Client: The target is a DUF1330 domain-containing protein from Hyphomicrobiales: MPAYVVIEVEVTEPAAYEEYRSQVPATIQKHGGKPLARGFTERLEGDTPFDRMSVIEFPDAETARTWFGSDEVRILNAMRQKSARSSAKLIVPS

The starting nanobody is: QVQLQESGGGLVQAGGSLRLSCTYSGQTLSIDAIGWFRQAPGKERETVATIYWIGDYTQYADAVKGRFTISRDNAKDTVYLEMNSLKPEDTAVYYCASRDESKWSLDFTNWGQGTQVTVSS

Backbone model:
Amino acid sequence: MPAYVVIEVEVTEPAAYEEYRSQVPATIQKHGGKPLARGFTERLEGDTPFDRMSVIEFPDAETARTWFGSDEVRILNAMRQKSARSSAKLIVPS
Amino acid sequence: QVQLQESGGGLVQAGGSLRLSCTYSGQTLSIDAIGWFRQAPGKERETVATIYWIGDYTQYADAVKGRFTISRDNAKDTVYLEMNSLKPEDTAVYYCASRDESKWSLDFTNWGQGTQVTVSS
């Protein structure tokens, strides 16, 4: 069953964020991920600070966890956390 | 679709200055960066400068640092490239191009027609 990773950001350090963003697509492709959607967001309700969102599809939850927890992506996740307020969530298949 | 129009190119003596303009229109809400690129005869196209919508963060190629400035006027839907201390090796066709936040690729996919800059010695 496909699994989905949802990443939301509010960029706080633009230079560092661009460095992070430039390296992420290759890791998604390498782990068999499929980018579904990304963009600036419009807040329909709630008070979270995030104004950008990405949705990434993986073949299954284990593949998504392997991608997110891989050595190369752990480095990139640290760059994202230093350059943005951010969350990353996995939609777990039932 | 995004449309881009360059202007401001021309002939200038070495040491001179020019300001290029890139006006963008159409489906512009998803633009997250505009870059200036150049291509000299017989050479590959190269990045010159980029401005990112977030924080108006800028990046420059080493060959132009300290001489060129990229800037944005949101009220006029225009990005500028201020070129100072021009050298004959700056001679090229200059293009502007936009990047779309809704795309995953880092590629600039919407291009203007280009404007010629010629720097005489």
């Amino acid at each position: 069953m496909p699994a989905y990773v949802v990443i939301e950001v509010e960029v706080t350090e633009p230079a560092a964020y661009e460095e992070y963003r430039s390296q992420v697509p290759a890791t998604i492709q390498k782990h068999g991920g499929k980018p579904l959607a990304r963009g600036f967001t419009e807040r329909l309700e709630g008070d979270t600070p995030f104004d950008r969102m990405s949705v990434i599809e993986f073949p299954d939850a284990e593949t998504a966890r392997t991608w997110f927890g891989s050595d190369e992506v752990r480095i990139l996740n640290a760059m994202r956390q230093k350059s943005a307020r951010s969350s990353a969530k996995l939609i777990v298949p039932s | 679709q995004v449309q881009l129009q360059e202007s401001g190119g021309g002939l200038v003596q070495a040491g001179g200055s020019l300001r290029l303009s890139c006006t963008y229109s159409g489906q512009t809400l998803s633009i997250d960066a505009i870059g200036w690129f150049r291509q000299a005869p017989g050479k590959e196209r190269e990045t010159v400068a980029t401005i990112y919508w977030i924080g108006d963060y800028t990046q420059y190629a080493d060959a132009v640092k300290g001489r060129f400035t990229i800037s944005r006027d949101n009220a006029k839907d225009t990005v500028y490239l201020e070129m100072n201390s021009l050298k004959p090796e700056d001679t090229a066709v200059y293009y502007c191009a936009s990047r779309d936040e809704s795309k995953w690729s880092l590629d600039f996919t919407n291009w203007g027609q280009g404007t010629q800059v010629t720097v005489s010695s």

Consultant: All structures and binding outcomes here are computed rather than measured.

Client: The first step is R99Y in the binder's CDR3, numbering sequentially along each chain. What happens?

Consultant: R99 forms a salt bridge with target E18, close to the like charge of target R21. The mutant comes out far behind in the prediction. It has no reliable pose, probably because neutral tyrosine cannot replace the charge pair.

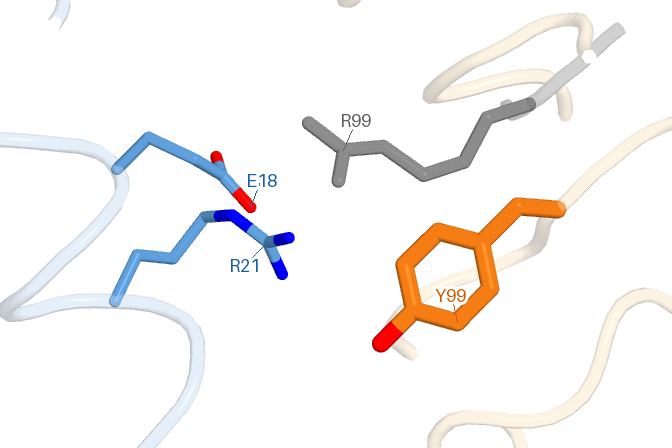
R99Y near target E18 and R21, with the old side chain gray, the new one orange and target residues blue. Here and below, any dashes link polar atoms that lie close in one sampled model; the description keeps to bonds found in a majority of the models.

Client: What about W104L, also in CDR3?

Consultant: W104 lies against target I28, P35, A37, R38, S54 and I56. Leucine comes out behind the parent, with no dependable placement. It may be too small for this broad, largely nonpolar patch.

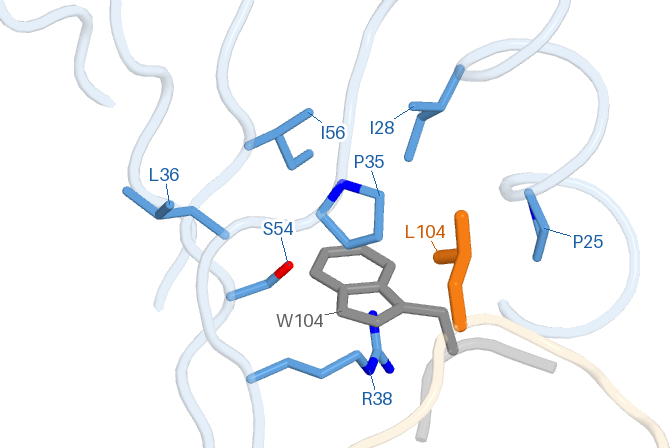
W104L with target I28, P35, R38 and I56.

Client: And E101D in the same loop?

Consultant: E101 pairs with target R21, R38 and R52, has a backbone hydrogen bond to R38, and rests against G39, F40 and R52. Aspartate comes out ahead in the prediction, giving a new parent. It keeps the bridges and hydrogen bond but gives up the packing. Binder W53 and I54 now meet target F40, and I54 reaches target Y17, while binder D32, W104 and L106 lose some contact. The shorter acid may let CDR2 settle closer.

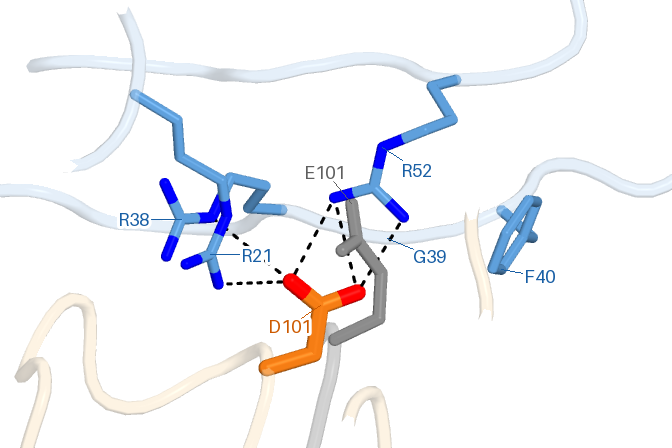
E101D among target R21, R38, F40 and R52.

Client: How does Y57E in CDR2 fare?

Consultant: Y57 covers P14 and A15 on a target helix. The prediction puts glutamate far behind, without a convincing pose. A charge probably suits these nonpolar residues poorly, and nearby target E18 may repel it.

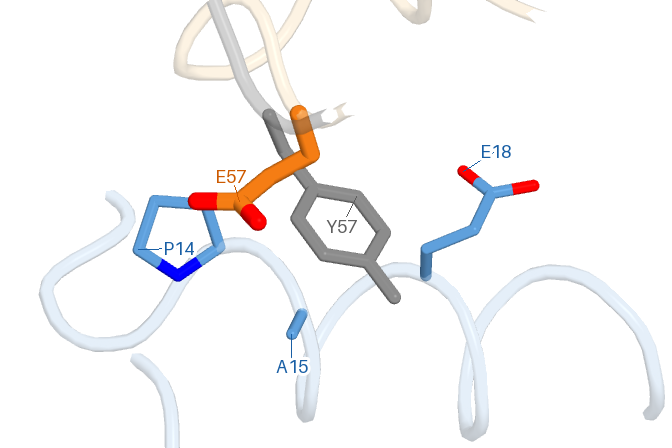
Y57E beside target P14, A15 and E18.

Client: What does L106G do in CDR3?

Consultant: In the parent, L106 touches only target S22. Glycine comes out about level, so leucine stays. No lasting contact replaces the old one, suggesting that leucine contributes little here.

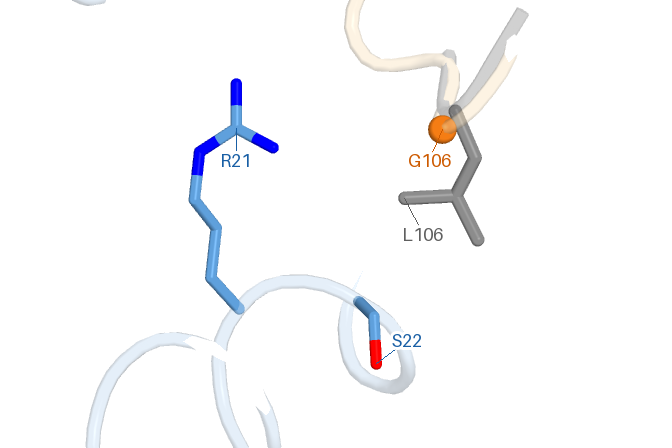
L106G near target R21 and S22.

Client: What about R99N?

Consultant: This replaces the arginine paired with target E18, and it comes out far behind. No clear pose emerges. Asparagine is polar, but presumably lacks the necessary reach and charge.

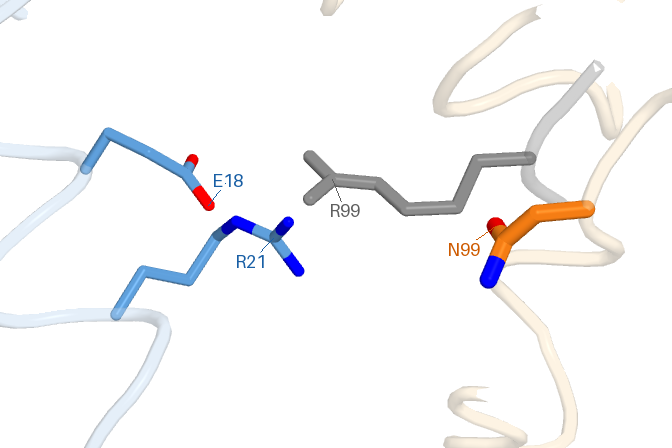
R99N with target E18 and R21.

Client: And L106W?

Consultant: The leucine beside target S22 becomes a bulky aromatic, which falls behind in the prediction. Tryptophan rests on target P25 instead, an exchange that does not by itself explain the setback.

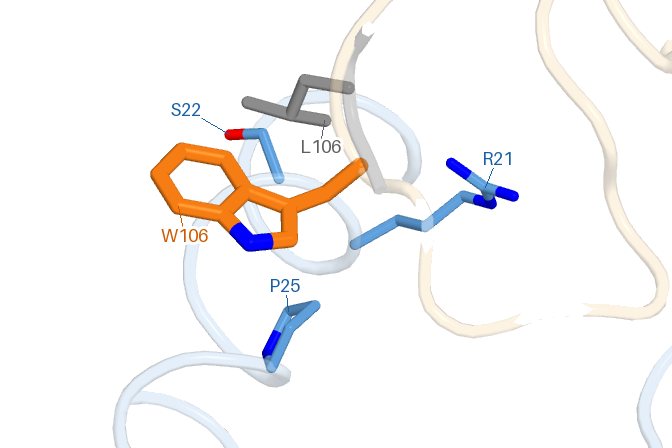
L106W near target R21, S22 and P25.

Client: How does R99G compare?

Consultant: The side chain bridging to target E18 is removed, and the design comes out far behind, with no settled pose. Tyrosine, asparagine and glycine differ widely in size but all lack positive charge, which points to the salt bridge.

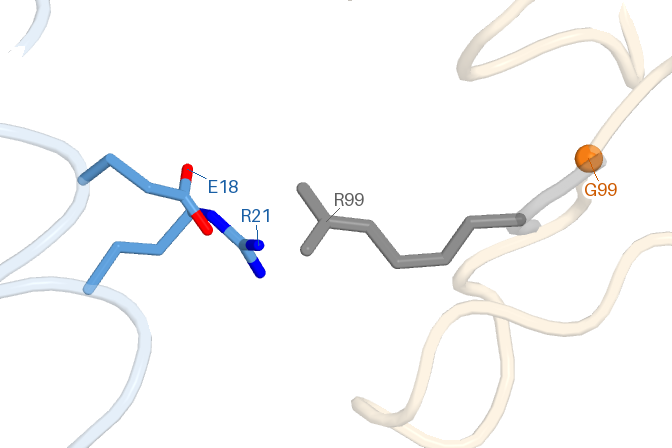
R99G beside target E18 and R21.

Client: What happens with D32L in CDR1?

Consultant: D32 makes a salt bridge with target R21. In the prediction, leucine lands far behind. Its placement is uncertain, but a hydrophobic group probably makes a poor neighbour for that arginine's charge.

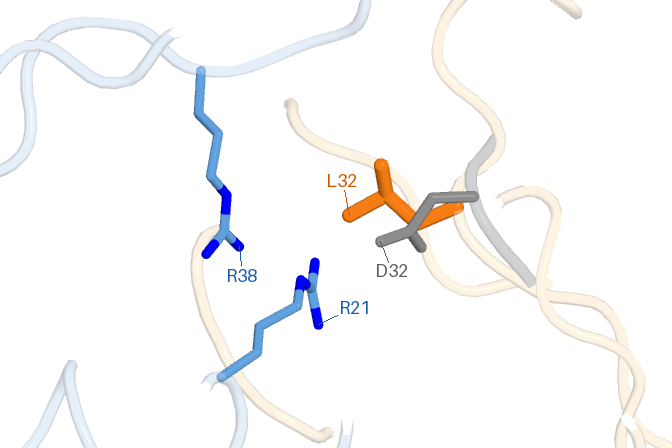
D32L laid onto the parent's pose, with target R21 and R38.

Client: What about W104Y?

Consultant: W104 currently contacts target P25, I28, P35, R38, S54 and I56. Tyrosine comes out ahead and joins D101 in the parent. It trades target S54 and I56 for R21 and V24. Binder S105 gains a backbone hydrogen bond to target R21, while binder R99 and L106 settle against target R21 and P25, respectively. The smaller ring may let the loop fit closer to the helix.

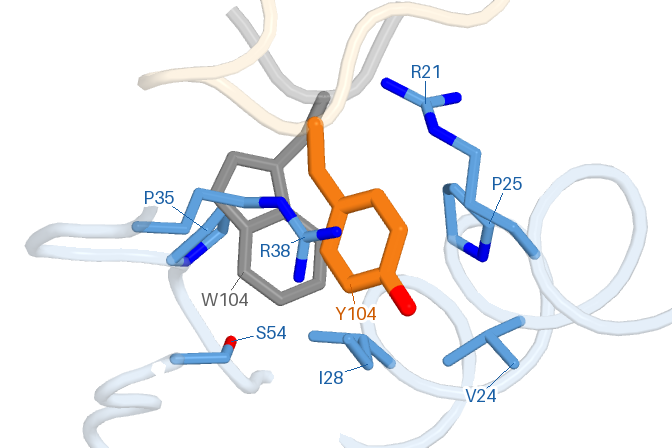
W104Y among target R21, V24, P25, I28, P35 and R38.

Client: And L106D on that parent?

Consultant: L106 now touches target S22 and P25. Aspartate comes out behind in the prediction. It keeps S22 and bridges to target R21, but sits near the negative target E18. Binder Y104 gains a hydrogen bond to the target's A37 backbone but leaves R21 and V24, and binder S105 loses its hydrogen bond. These costs may outweigh the new bridge.

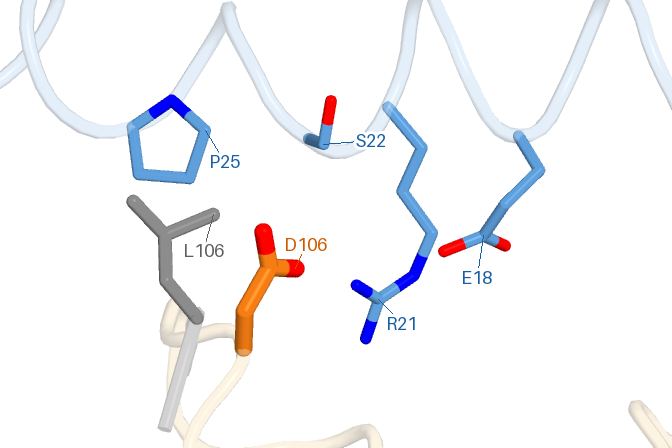
L106D with target E18, R21, S22 and P25.

Client: What does D100E do in CDR3?

Consultant: D100 only grazes target R21. Glutamate comes out far behind, with no trustworthy pose. The contacts do not explain this; perhaps aspartate helps shape the loop.

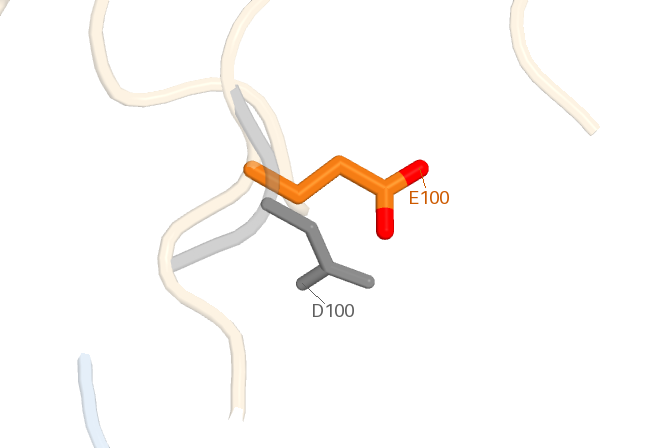
D100E, with no target residue close enough to draw.

Client: How about Y52S and Y57N together in CDR2?

Consultant: Y52 leans on target E18, and Y57 on target P14, A15 and E18. The pair finishes far behind the parent and cannot be placed reliably. Losing aromatic cover over the helix is a plausible cause, though neither mutation is isolated.

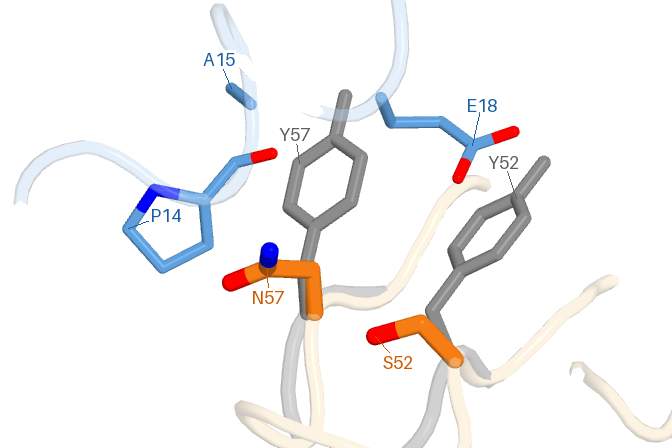
Y52S and Y57N laid onto the parent's pose, with target P14, A15 and E18.

Client: And I54S in that loop?

Consultant: I54 nestles among target V11, P14, Y17, F40 and R52. The prediction places serine behind. It retains packing only with V11 and hydrogen bonds to R52, which loses its bridge to binder D101. Binder Y104 gains a hydrogen bond to target R38, but the polar gains apparently cannot replace the lost packing and bridge.

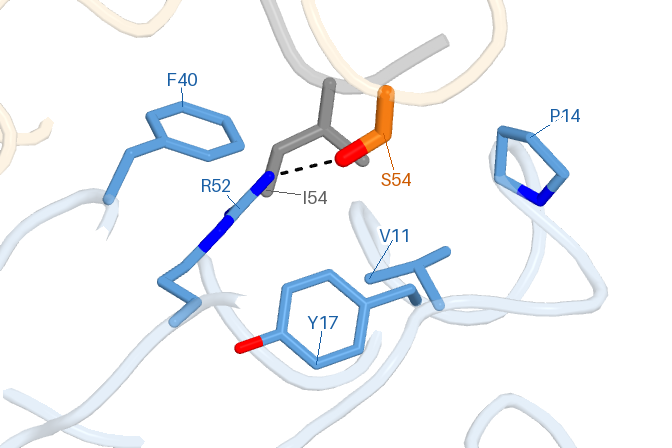
I54S among target V11, P14, Y17, F40 and R52.

Client: What comes of Y104R?

Consultant: Y104 sits against target R21, V24, P25, I28, P35 and R38. Arginine comes out far behind, leaving the pose unresolved. A positive charge is probably unwelcome on a nonpolar patch flanked by arginines.

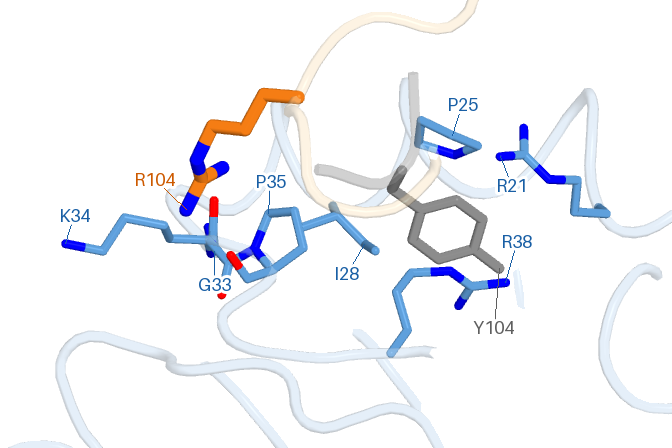
Y104R laid onto the parent's pose, near target R21, I28, P35 and R38.

Client: And Y104L?

Consultant: Leucine replaces the ring on that same patch and comes out far behind in the prediction. It touches target P25, I28, Q29 and P35. Binder D101 loses its bridge to target R38, and target R21 loses its packing with binder R99 and hydrogen bond with binder S105. As with W104L, an aromatic ring seems needed to seat the loop.

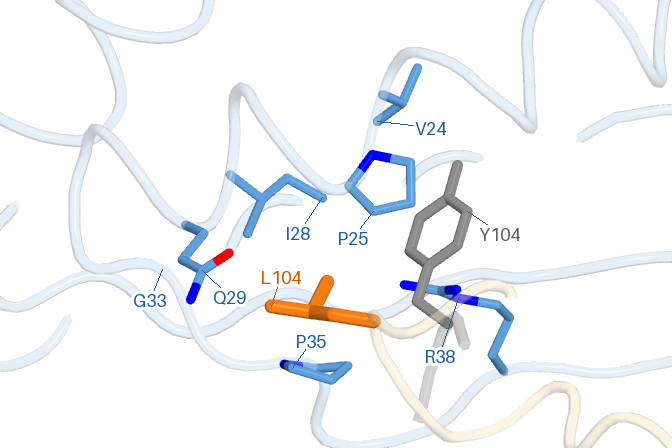
Y104L with target P25, I28, Q29, P35 and R38.

Client: What about Y104W together with L106D?

Consultant: Y104 occupies the patch around target V24, I28 and P35, while L106 touches target S22 and P25. The combination comes out ahead in the prediction and is kept. W104 regains target S54 and I56, and D106 bridges to target R21 while touching S22. Binder R99's packing and S105's hydrogen bond with R21 are lost.

Each mutation alone is unfavourable in this parent: L106D falls behind, and Y104W simply restores the previous parent. They therefore appear to depend on each other. Perhaps tryptophan positions the loop so that D106 reaches R21 without approaching target E18.

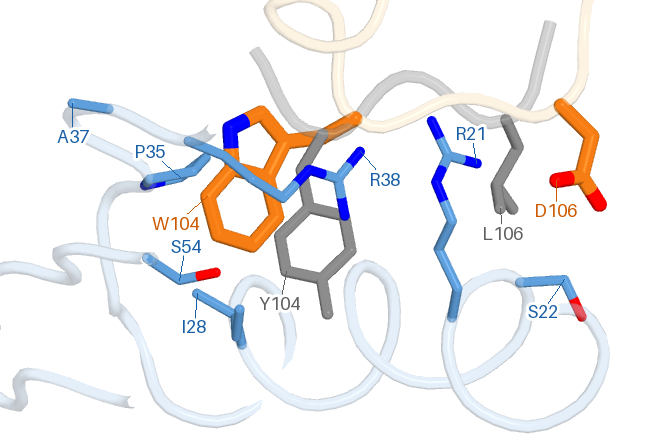
Y104W and L106D with target R21, S22, I28, P35, R38 and S54.

Client: Which design is best overall?

Consultant: The one carrying E101D and L106D, with the original W104 restored: QVQLQESGGGLVQAGGSLRLSCTYSGQTLSIDAIGWFRQAPGKERETVATIYWIGDYTQYADAVKGRFTISRDNAKDTVYLEMNSLKPEDTAVYYCASRDDSKWSDDFTNWGQGTQVTVSS

It comes out far ahead of the start in the prediction, and its modelled interface is moderately confident.

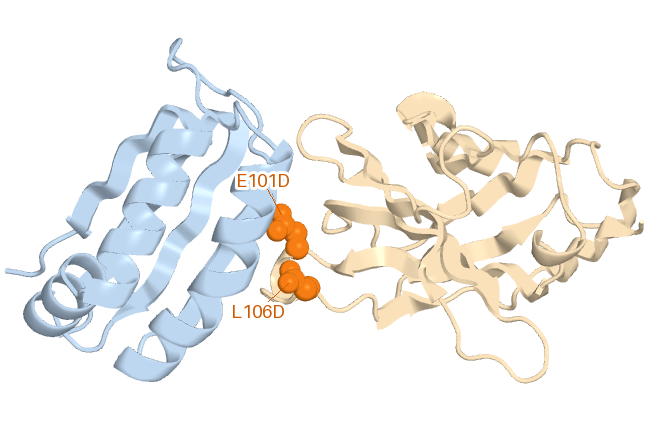
The final complex, with the target pale blue, the binder pale orange and the side chains changed by E101D and L106D as orange spheres.

Client: What does this target want from a binder?

Consultant: The predictions favour acids facing the target's arginines: binder D32 against R21, and binder D101 against R21, R38 and R52, where aspartate does better than glutamate. Binder R99 supplies the positive partner for target E18.

They also favour an aromatic at binder position 104 over target P25, I28 and P35. Aspartate at binder 106 helps alongside W104 but hurts alongside Y104, so those positions are best chosen together. In CDR2, hydrophobic I54 fills the site around target V11, Y17 and F40, W53 adds contact with F40, and the binder's Y52 and Y57 cover the target helix at P14, A15 and E18.

The changes to avoid, by these predictions, are removing the binder's charge at 32 or 99, lengthening D100, putting leucine or arginine at 104 or tryptophan at 106, and swapping CDR2's packing residues for small polar or acidic ones.